The target is Mycobacterial persistence regulator A, from Betaproteobacteria.

Target sequence: MVMIADDSKVVRVKTSRLLTAHRYQVLMAEDGLDAARQIEISAPDVLVTDVDMPGMNGLQLSRQLRDNPRTAHLPIIMVTSDNEQLRADAAAAGVNVVLGKPYPEEQLISHIQQLLRSQAGA

Starting minibinder sequence: SLSPEEEEREIEEDRGIMVEAFRDEFREFYAKLRETEEVRRLRERFNELMRELIEEVTNPEQMQAQFNKLIVVLEEMKKLRREQEAAAAQ

This is the structural model for those sequences.
């Protein structure tokens, strides 16, 4: 179960089709508040979140998830327009992986697989 | 495994779904932007990339590359929208 949090319909659709083609079940969230609400009901195995979302952005979402014991270990992949300050902020917020847009599709899949493997081993 | 005919249908379905999504999102962002030289250049770039996607792209790798180019344009429009909103708040 992989959640995609992004305010772009295009990105949600494209990423969902990629993940479904690799046999992942997909949840979609339109922004950070929507993602937080859905995760409260049922946490995914991995969160793929954009940084730049209205209301609660990806950094704020990540920090909130890390502060909640029920979701503190949720693997988080953050996708960004790639900026050194943002990478530092992501690390401080507890984000596991940062991908620059545009990213090769195989990199997203590889990181998801790696994070799921690490979670099972832990 | 998919036959060549089934693969071709999936490619065309993917193109159709994504063309509609790109048009919808572009319309949404563009409608809220004040026309500037930067906005005009992005609109022209978007239209060119869309035409290529619809008329010229023929294989899955080219199509995914085209999707990525269009996404970059939409991300830049989102950035310009934020800048215009910030300027208007002053």
């Amino acid at each position: 179960m992989v959640m995609i949090a992004d305010d772009s319909k295009v990105v949600r659709v494209k990423t969902s089709r990629l993940l479904t083609a690799h046999r992942y079940q997909v949840l979609m969230a339109e922004d950070g508040l929507d993602a937080a609400r859905q995760i409260e009901i049922s946490a995914p195995d991995v969160l793929v979140t954009d940084v730049d979302m209205p209301g609660m952005n990806g950094l704020q979402l990540s920090r909130q998830l890390r502060d909640n014991p029920r979701t503190a270990h949720l693997p988080i992949i953050m996708v960004t327009s790639d900026n050194e300050q943002l990478r530092a902020d992501a690390a401080a917020a507890g984000v596991n992986v940062v991908l620059g847009k545009p990213y090769p599709e195989e990199q997203l899949i590889s990181h998801i697989q790696q994070l799921l493997r690490s979670q099972a081993g832990a | 495994s998919l036959s060549p005919e089934e693969e071709e249908r999936e490619i065309e379905e993917d193109r159709g779904i994504m063309v509609e999504a790109f048009r919808d999102e572009f319309r949404e962002f563009y409608a809220k932007l004040r026309e500037t030289e930067e906005v005009r250049r992005l609109r022209e770039r978007f239209n060119e990339l869309m035409r290529e996607l619809i008329e010229e792209v023929t294989n899955p790798e080219q199509m995914q590359a085209q999707f990525n180019k269009l996404i970059v344009v939409l991300e830049e429009m989102k950035k310009l929208r934020r800048e215009q909103e910030a300027a208007a708040a002053q």

All structures and outcomes here were computed rather than measured, with each change judged by how a structure prediction model scored the interface.

## Round 1: A21I/E25L

In the binder's first helix, A21 rested against target V10, while E25 hydrogen-bonded to target S8 and the backbone of K9 and V10. With A21I/E25L, the design was far inferior to the start by the score, and the model could not place it reliably. Leucine cannot make those hydrogen bonds, a likely cause, though isoleucine may have contributed.

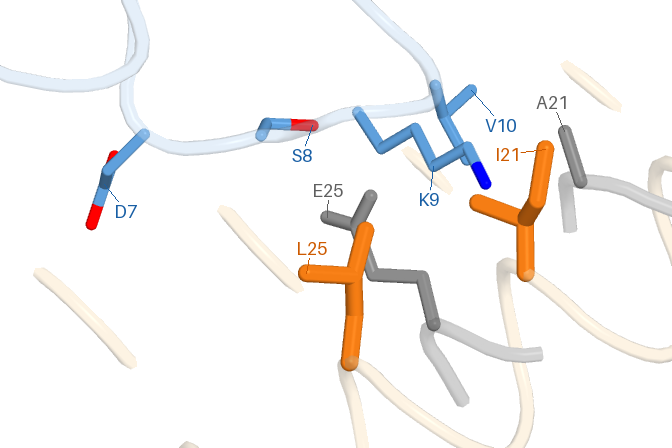
E25L and A21I near target D7, S8, K9 and V10, with old side chains gray, new ones orange and target residues blue. Dashes in these pictures mark polar contacts in a single prediction; the description keeps to bonds found in a majority of the models.

## Round 2: F29R

Further along helix 1, F29 had no consistent target contact. F29R proved superior by the score and became the baseline. The arginine only grazed target D7 and S8, but its charge plausibly suited the nearby acid. Elsewhere, binder Q64 reached target E105 and binder K78 engaged target D52, while binder D24 lost its salt bridge to target K9.

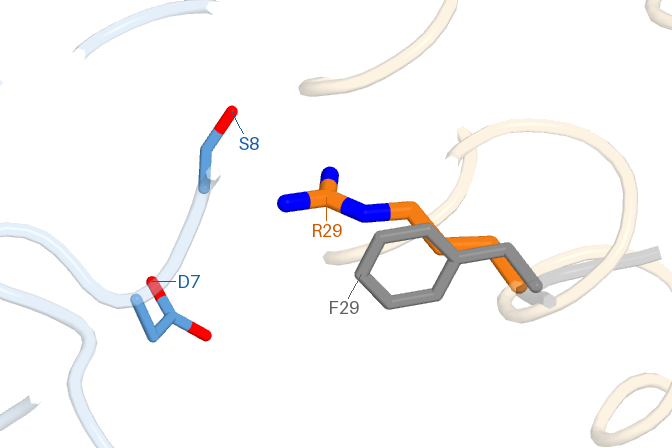
F29R beside target D7 and S8.

## Round 3: F22H/E25R

Binder F22 lay against target V10, and E25 held the target's S8–V10 segment. The score put F22H/E25R far below the baseline, and no dependable pose emerged. Arginine is poorly suited to accepting hydrogen bonds from backbone amides, and histidine is more polar than phenylalanine, so either could have been responsible.

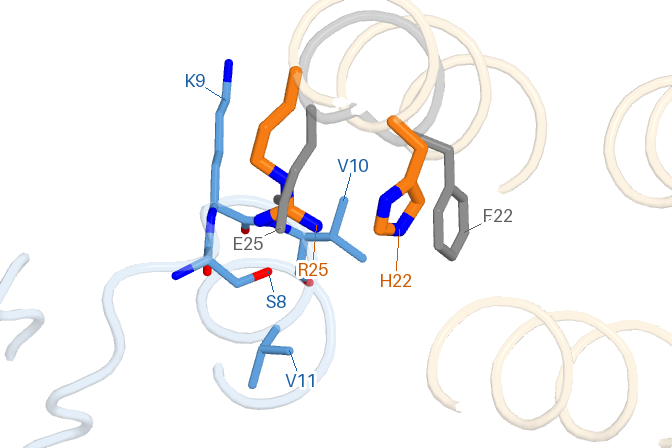
E25R and F22H, laid onto the earlier design's pose, with target S8, K9, V10 and V11.

## Round 4: M18L/F22W

This round altered two hydrophobic residues of helix 1: M18, which contacted target V13 and K14, and F22, against target V10. M18L/F22W was inferior by the score. Tryptophan still met V10, but leucine made no lasting contact, and binder I71 slipped off V10 and K14. Shorter reach at 18 or extra bulk at 22 may have disturbed the packing.

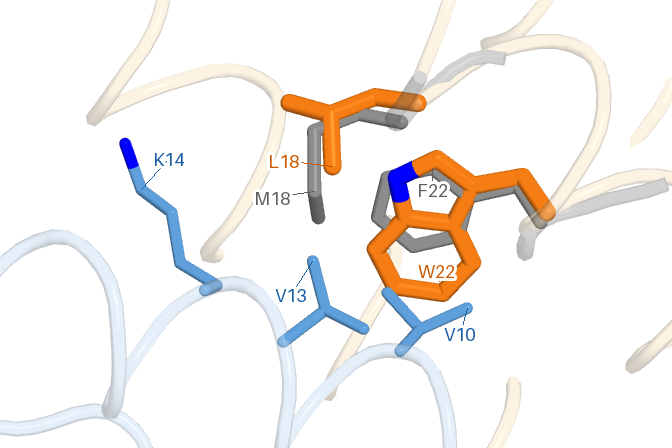
M18L and F22W with target V10, V13 and K14.

## Round 5: Q64R/I71V

In helix 3, binder Q64 leaned on target E105, and I71 covered target V10, V11 and K14. Q64R/I71V came out inferior. Arginine merely brushed E105 without forming a salt bridge, and valine kept only a faint contact with V11. Both sites loosened, so neither change could be blamed alone.

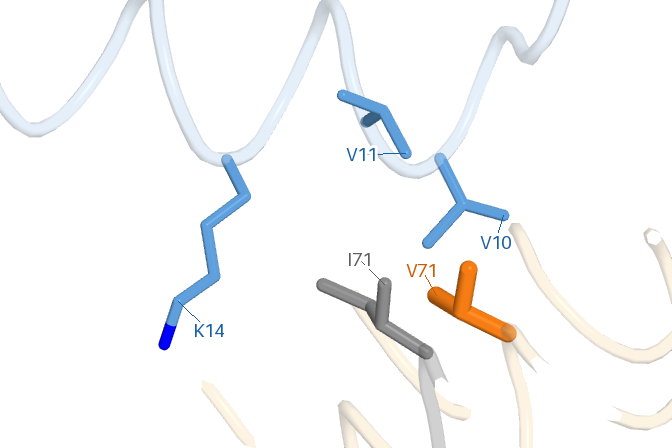
I71V with target V10, V11 and K14.

## Round 6: I17V

Binder I17, in helix 1, only skimmed target V13 and R17. I17V left the score essentially unchanged and was not kept. Valine made the same light contacts, suggesting that the missing methyl group had done little.

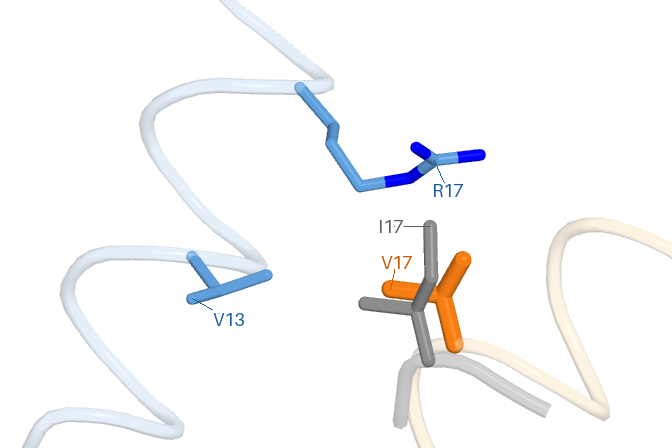
I17V beside target V13 and R17.

## Round 7: A21L/E75D

Binder A21 touched only target V10. In helix 3, E75 formed a salt bridge with target K101 but also lay near the like-charged target D50. A21L/E75D was superior by the score, and both changes entered the baseline. Leucine spread across target K9, V10 and V13, while aspartate kept the bridge without the close approach to D50. Broader packing, less repulsion or both could explain the gain.

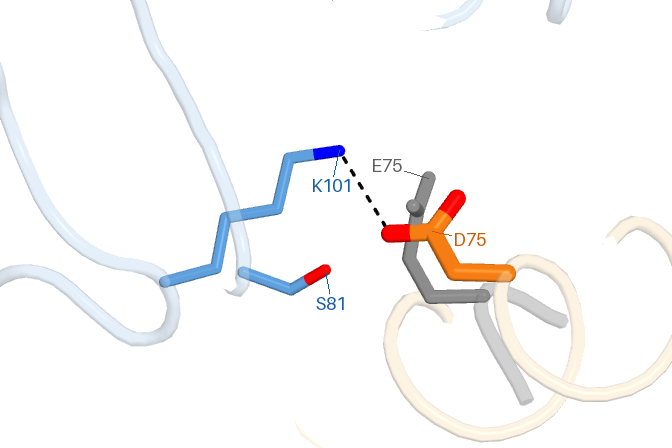
E75D with target S81 and K101.

## Round 8: L21A/R29K

Binder L21 now spanned target K9, V10 and V13, and R29 sat at the edge of target D7 and S8. By the score, L21A/R29K was on a par with the baseline, which stayed. Alanine retained only V10, while lysine formed a salt bridge and a backbone hydrogen bond with D7. Either leucine's extra packing mattered little or the lysine made up for it.

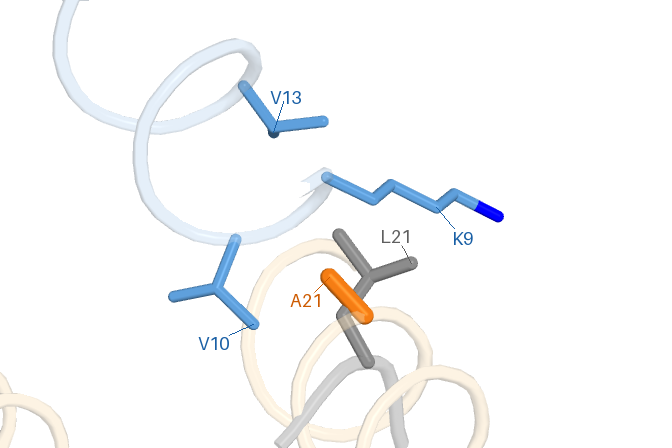
L21A with target K9, V10 and V13.

## Round 9: F22Q

F22Q replaced the binder's aromatic ring against target V10 with a polar amide. The result was inferior. Glutamine still reached V10, but binder L21 lost that contact and binder I17 lost its packing against target R17. The exposed valine probably favors a nonpolar partner that also supports the neighboring side chains.

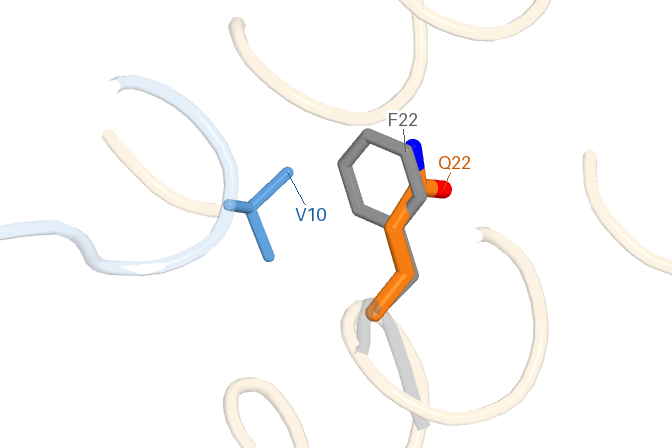
F22Q against target V10.

## Round 10: I71M

Binder I71 lay against target V11 and K14 in this baseline. The score hardly distinguished I71M, and isoleucine stayed. Methionine contacted V10 and V11 instead. Target K14 lost its contacts with binder M18 and N68 but gained a hydrogen bond from binder Q64, so the gains and losses apparently balanced.

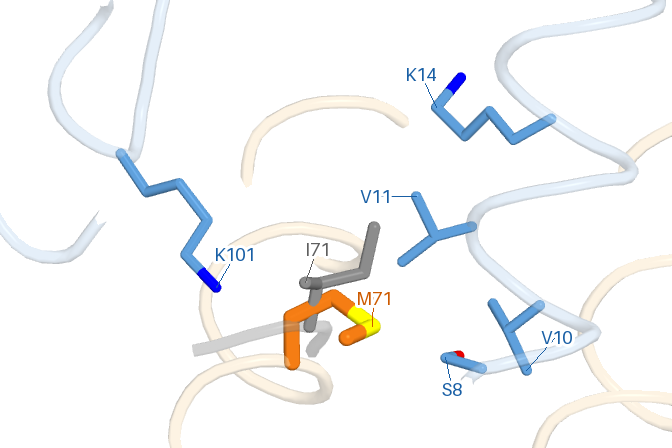
I71M among target S8, V10, V11, K14 and K101.

## Round 11: I17V/K78Q

Binder I17 rested on target R17. K78, in helix 3, formed salt bridges with target D7 and D50 and hydrogen-bonded to the backbone of D52. Together, I17V/K78Q scored as inferior. Valine preserved its contact, whereas glutamine only grazed D7 and D52. Since I17V alone had been neutral earlier, the likelier cause was removing a positive charge from this acidic cluster.

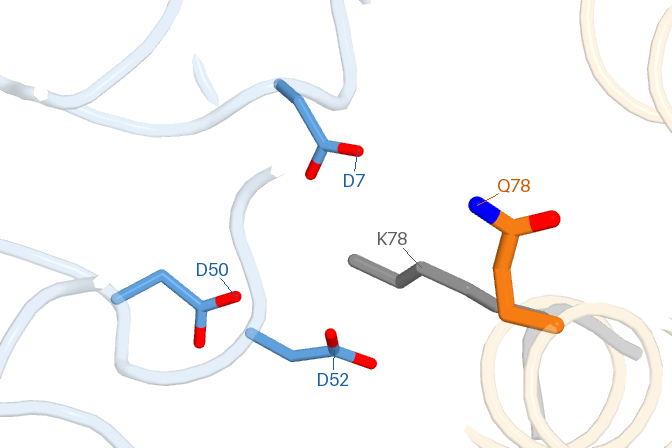
K78Q with target D7, D50 and D52.

## Round 12: E25Y/F67Y

Binder E25 hydrogen-bonded to target S8 and the K9–V10 backbone, and F67, in helix 3, lay along target K14. E25Y/F67Y was inferior to the baseline. Y67 kept the K14 contact, but Y25 gave up the glutamate's hydrogen bonds for one to target D7. That looked like a poor trade, although the added hydroxyl at 67 was not tested separately.

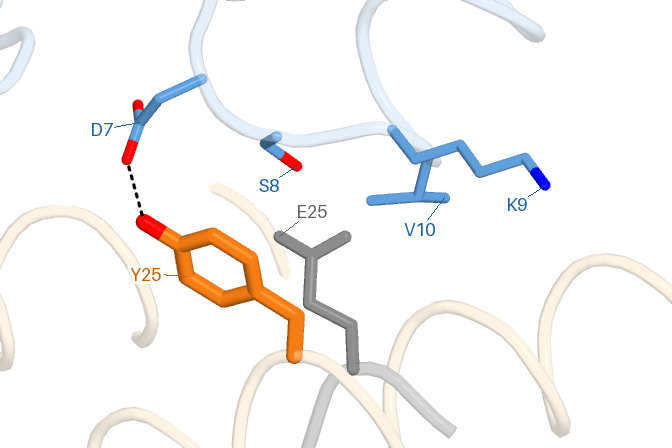
E25Y with target D7, S8, K9 and V10.

## Round 13: E20P/V72S

Neither binder E20, in helix 1, nor V72, in helix 3, touched the target consistently. E20P/V72S was superior by the score and became the baseline. The new residues made no stable contacts either. Binder I71 regained target V10, while L21 lost it and N68 lost its hydrogen bond to target K14. These contacts did not explain the gain; proline may have subtly reshaped the helix, but neither change was isolated.

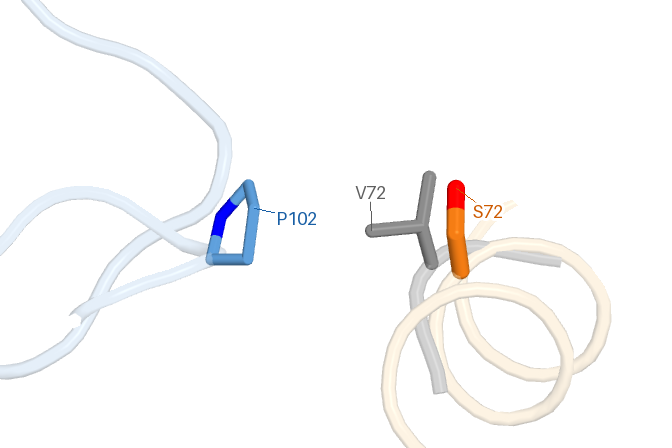
V72S near target P102.

## Round 14: D75V

Binder D75 formed a salt bridge with target K101. Removing its charge with D75V gave an inferior score. Valine still packed against the lysine and binder S72 reached target P102, but binder M18 and I71 both left target V10. Nonpolar contact seemed a weak substitute for the charge pair.

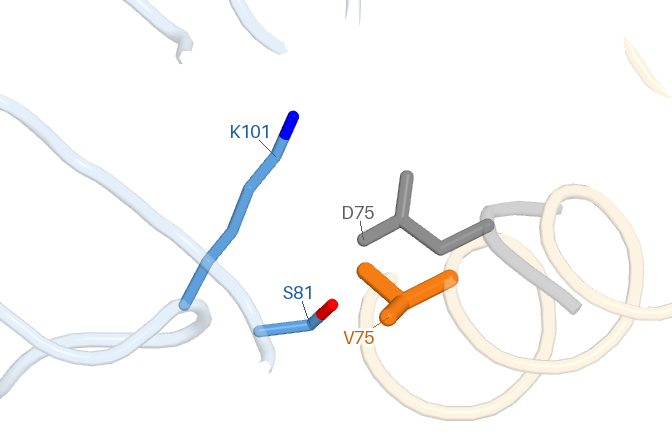
D75V with target S81 and K101.

## Round 15: I17V

I17V was tried on the newer baseline, where binder I17 lightly touched target V13 and R17. The score stayed about level, and the change was set aside. Valine settled against R17, consistent with a peripheral position that accepts either branched side chain.

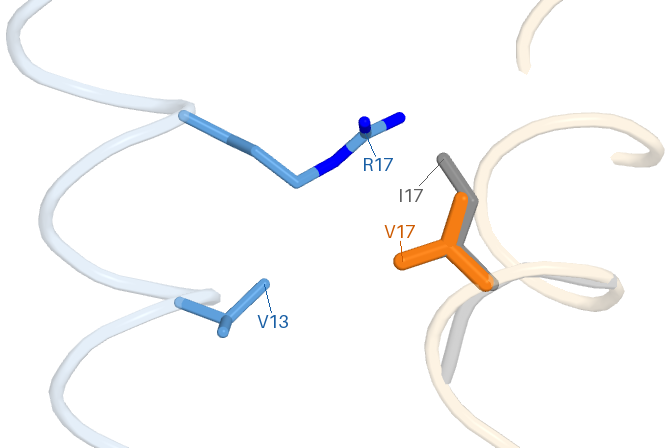
I17V near target V13 and R17.

## Round 16: N59T

N59 sat in a binder loop, with no regular target contact. N59T was neither superior nor inferior, so the baseline stood. Threonine also stayed clear of the target, which probably explained the lack of effect.

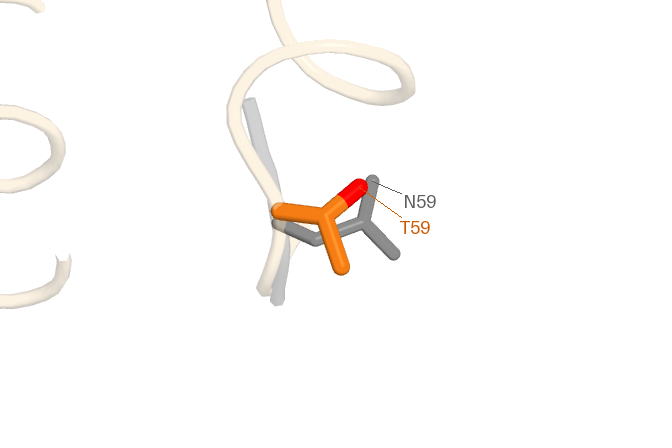
N59T, with no target residue close enough to be drawn.

## Round 17: D75E

D75E lengthened the binder's acid paired with target K101, restoring the starting residue. By the score it was inferior. The salt bridge survived, so the contacts offered no clear explanation, though the shorter acid may simply fit the spacing better. This single change suggested that aspartate had contributed to the gain in round 7.

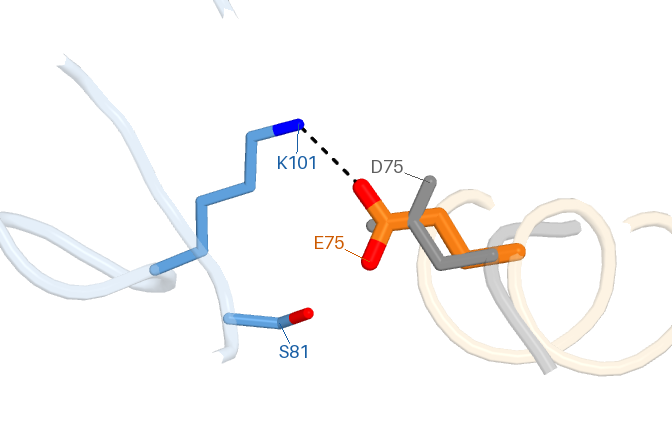
D75E with target S81 and K101.

## Round 18: L21P/E25Q

Binder L21 contacted target K9 and V13, and E25 held target S8 and the K9–V10 backbone. L21P/E25Q was far inferior by the score, with no trustworthy placement on the target. Glutamine lacks the carboxylate's charge, and a second proline directly after P20 could have disrupted helix 1; their effects could not be separated.

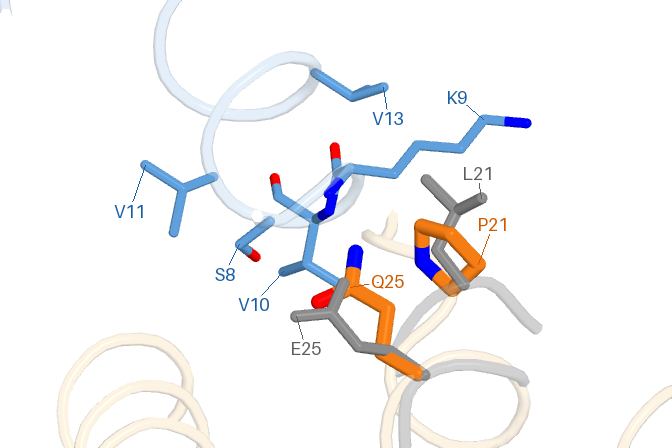
E25Q and L21P, laid onto the earlier design's pose, with target S8, K9, V10, V11 and V13.

## What the target wants

The best design was the baseline from round 13, carrying E20P/A21L/F29R/V72S/E75D. It was far superior to the start by the score, and its interface was predicted with confidence.

Final sequence: SLSPEEEEREIEEDRGIMVPLFRDEFRERYAKLRETEEVRRLRERFNELMRELIEEVTNPEQMQAQFNKLISVLDEMKKLRREQEAAAAQ

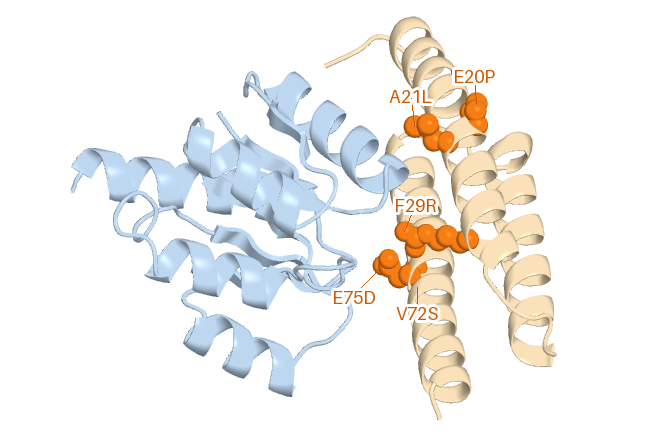
The whole final complex, with the target pale blue, the binder pale orange and the side chains that differ from the start as orange spheres.

The predictions favored a nonpolar center, with binder M18, L21, F22, F67 and I71 covering target V10, V11, V13 and the aliphatic parts of K9 and K14. Phenylalanine was preferred to glutamine at 22, and methionine was tolerated at 71. The pairs M18L/F22W and Q64R/I71V both cost packing.

Beside that center, they favored glutamate at binder position 25, hydrogen-bonding to target S8 and the K9–V10 backbone. Every variant replacing it was inferior, usually by a wide margin, although each carried a second change.

Around the edge, they favored complementary charges: binder R29, K78 and R82 facing the target's acidic D7, D50 and D52, binder D14 opposite target R17, and a short acid at 75 opposite target K101. Binder positions 17 and 59 tolerated the conservative changes tried, while P20 and S72 helped as a pair for unclear reasons. The predictions argued against replacing E25, neutralizing K78, making position 22 polar, or exchanging D75 for valine or glutamate.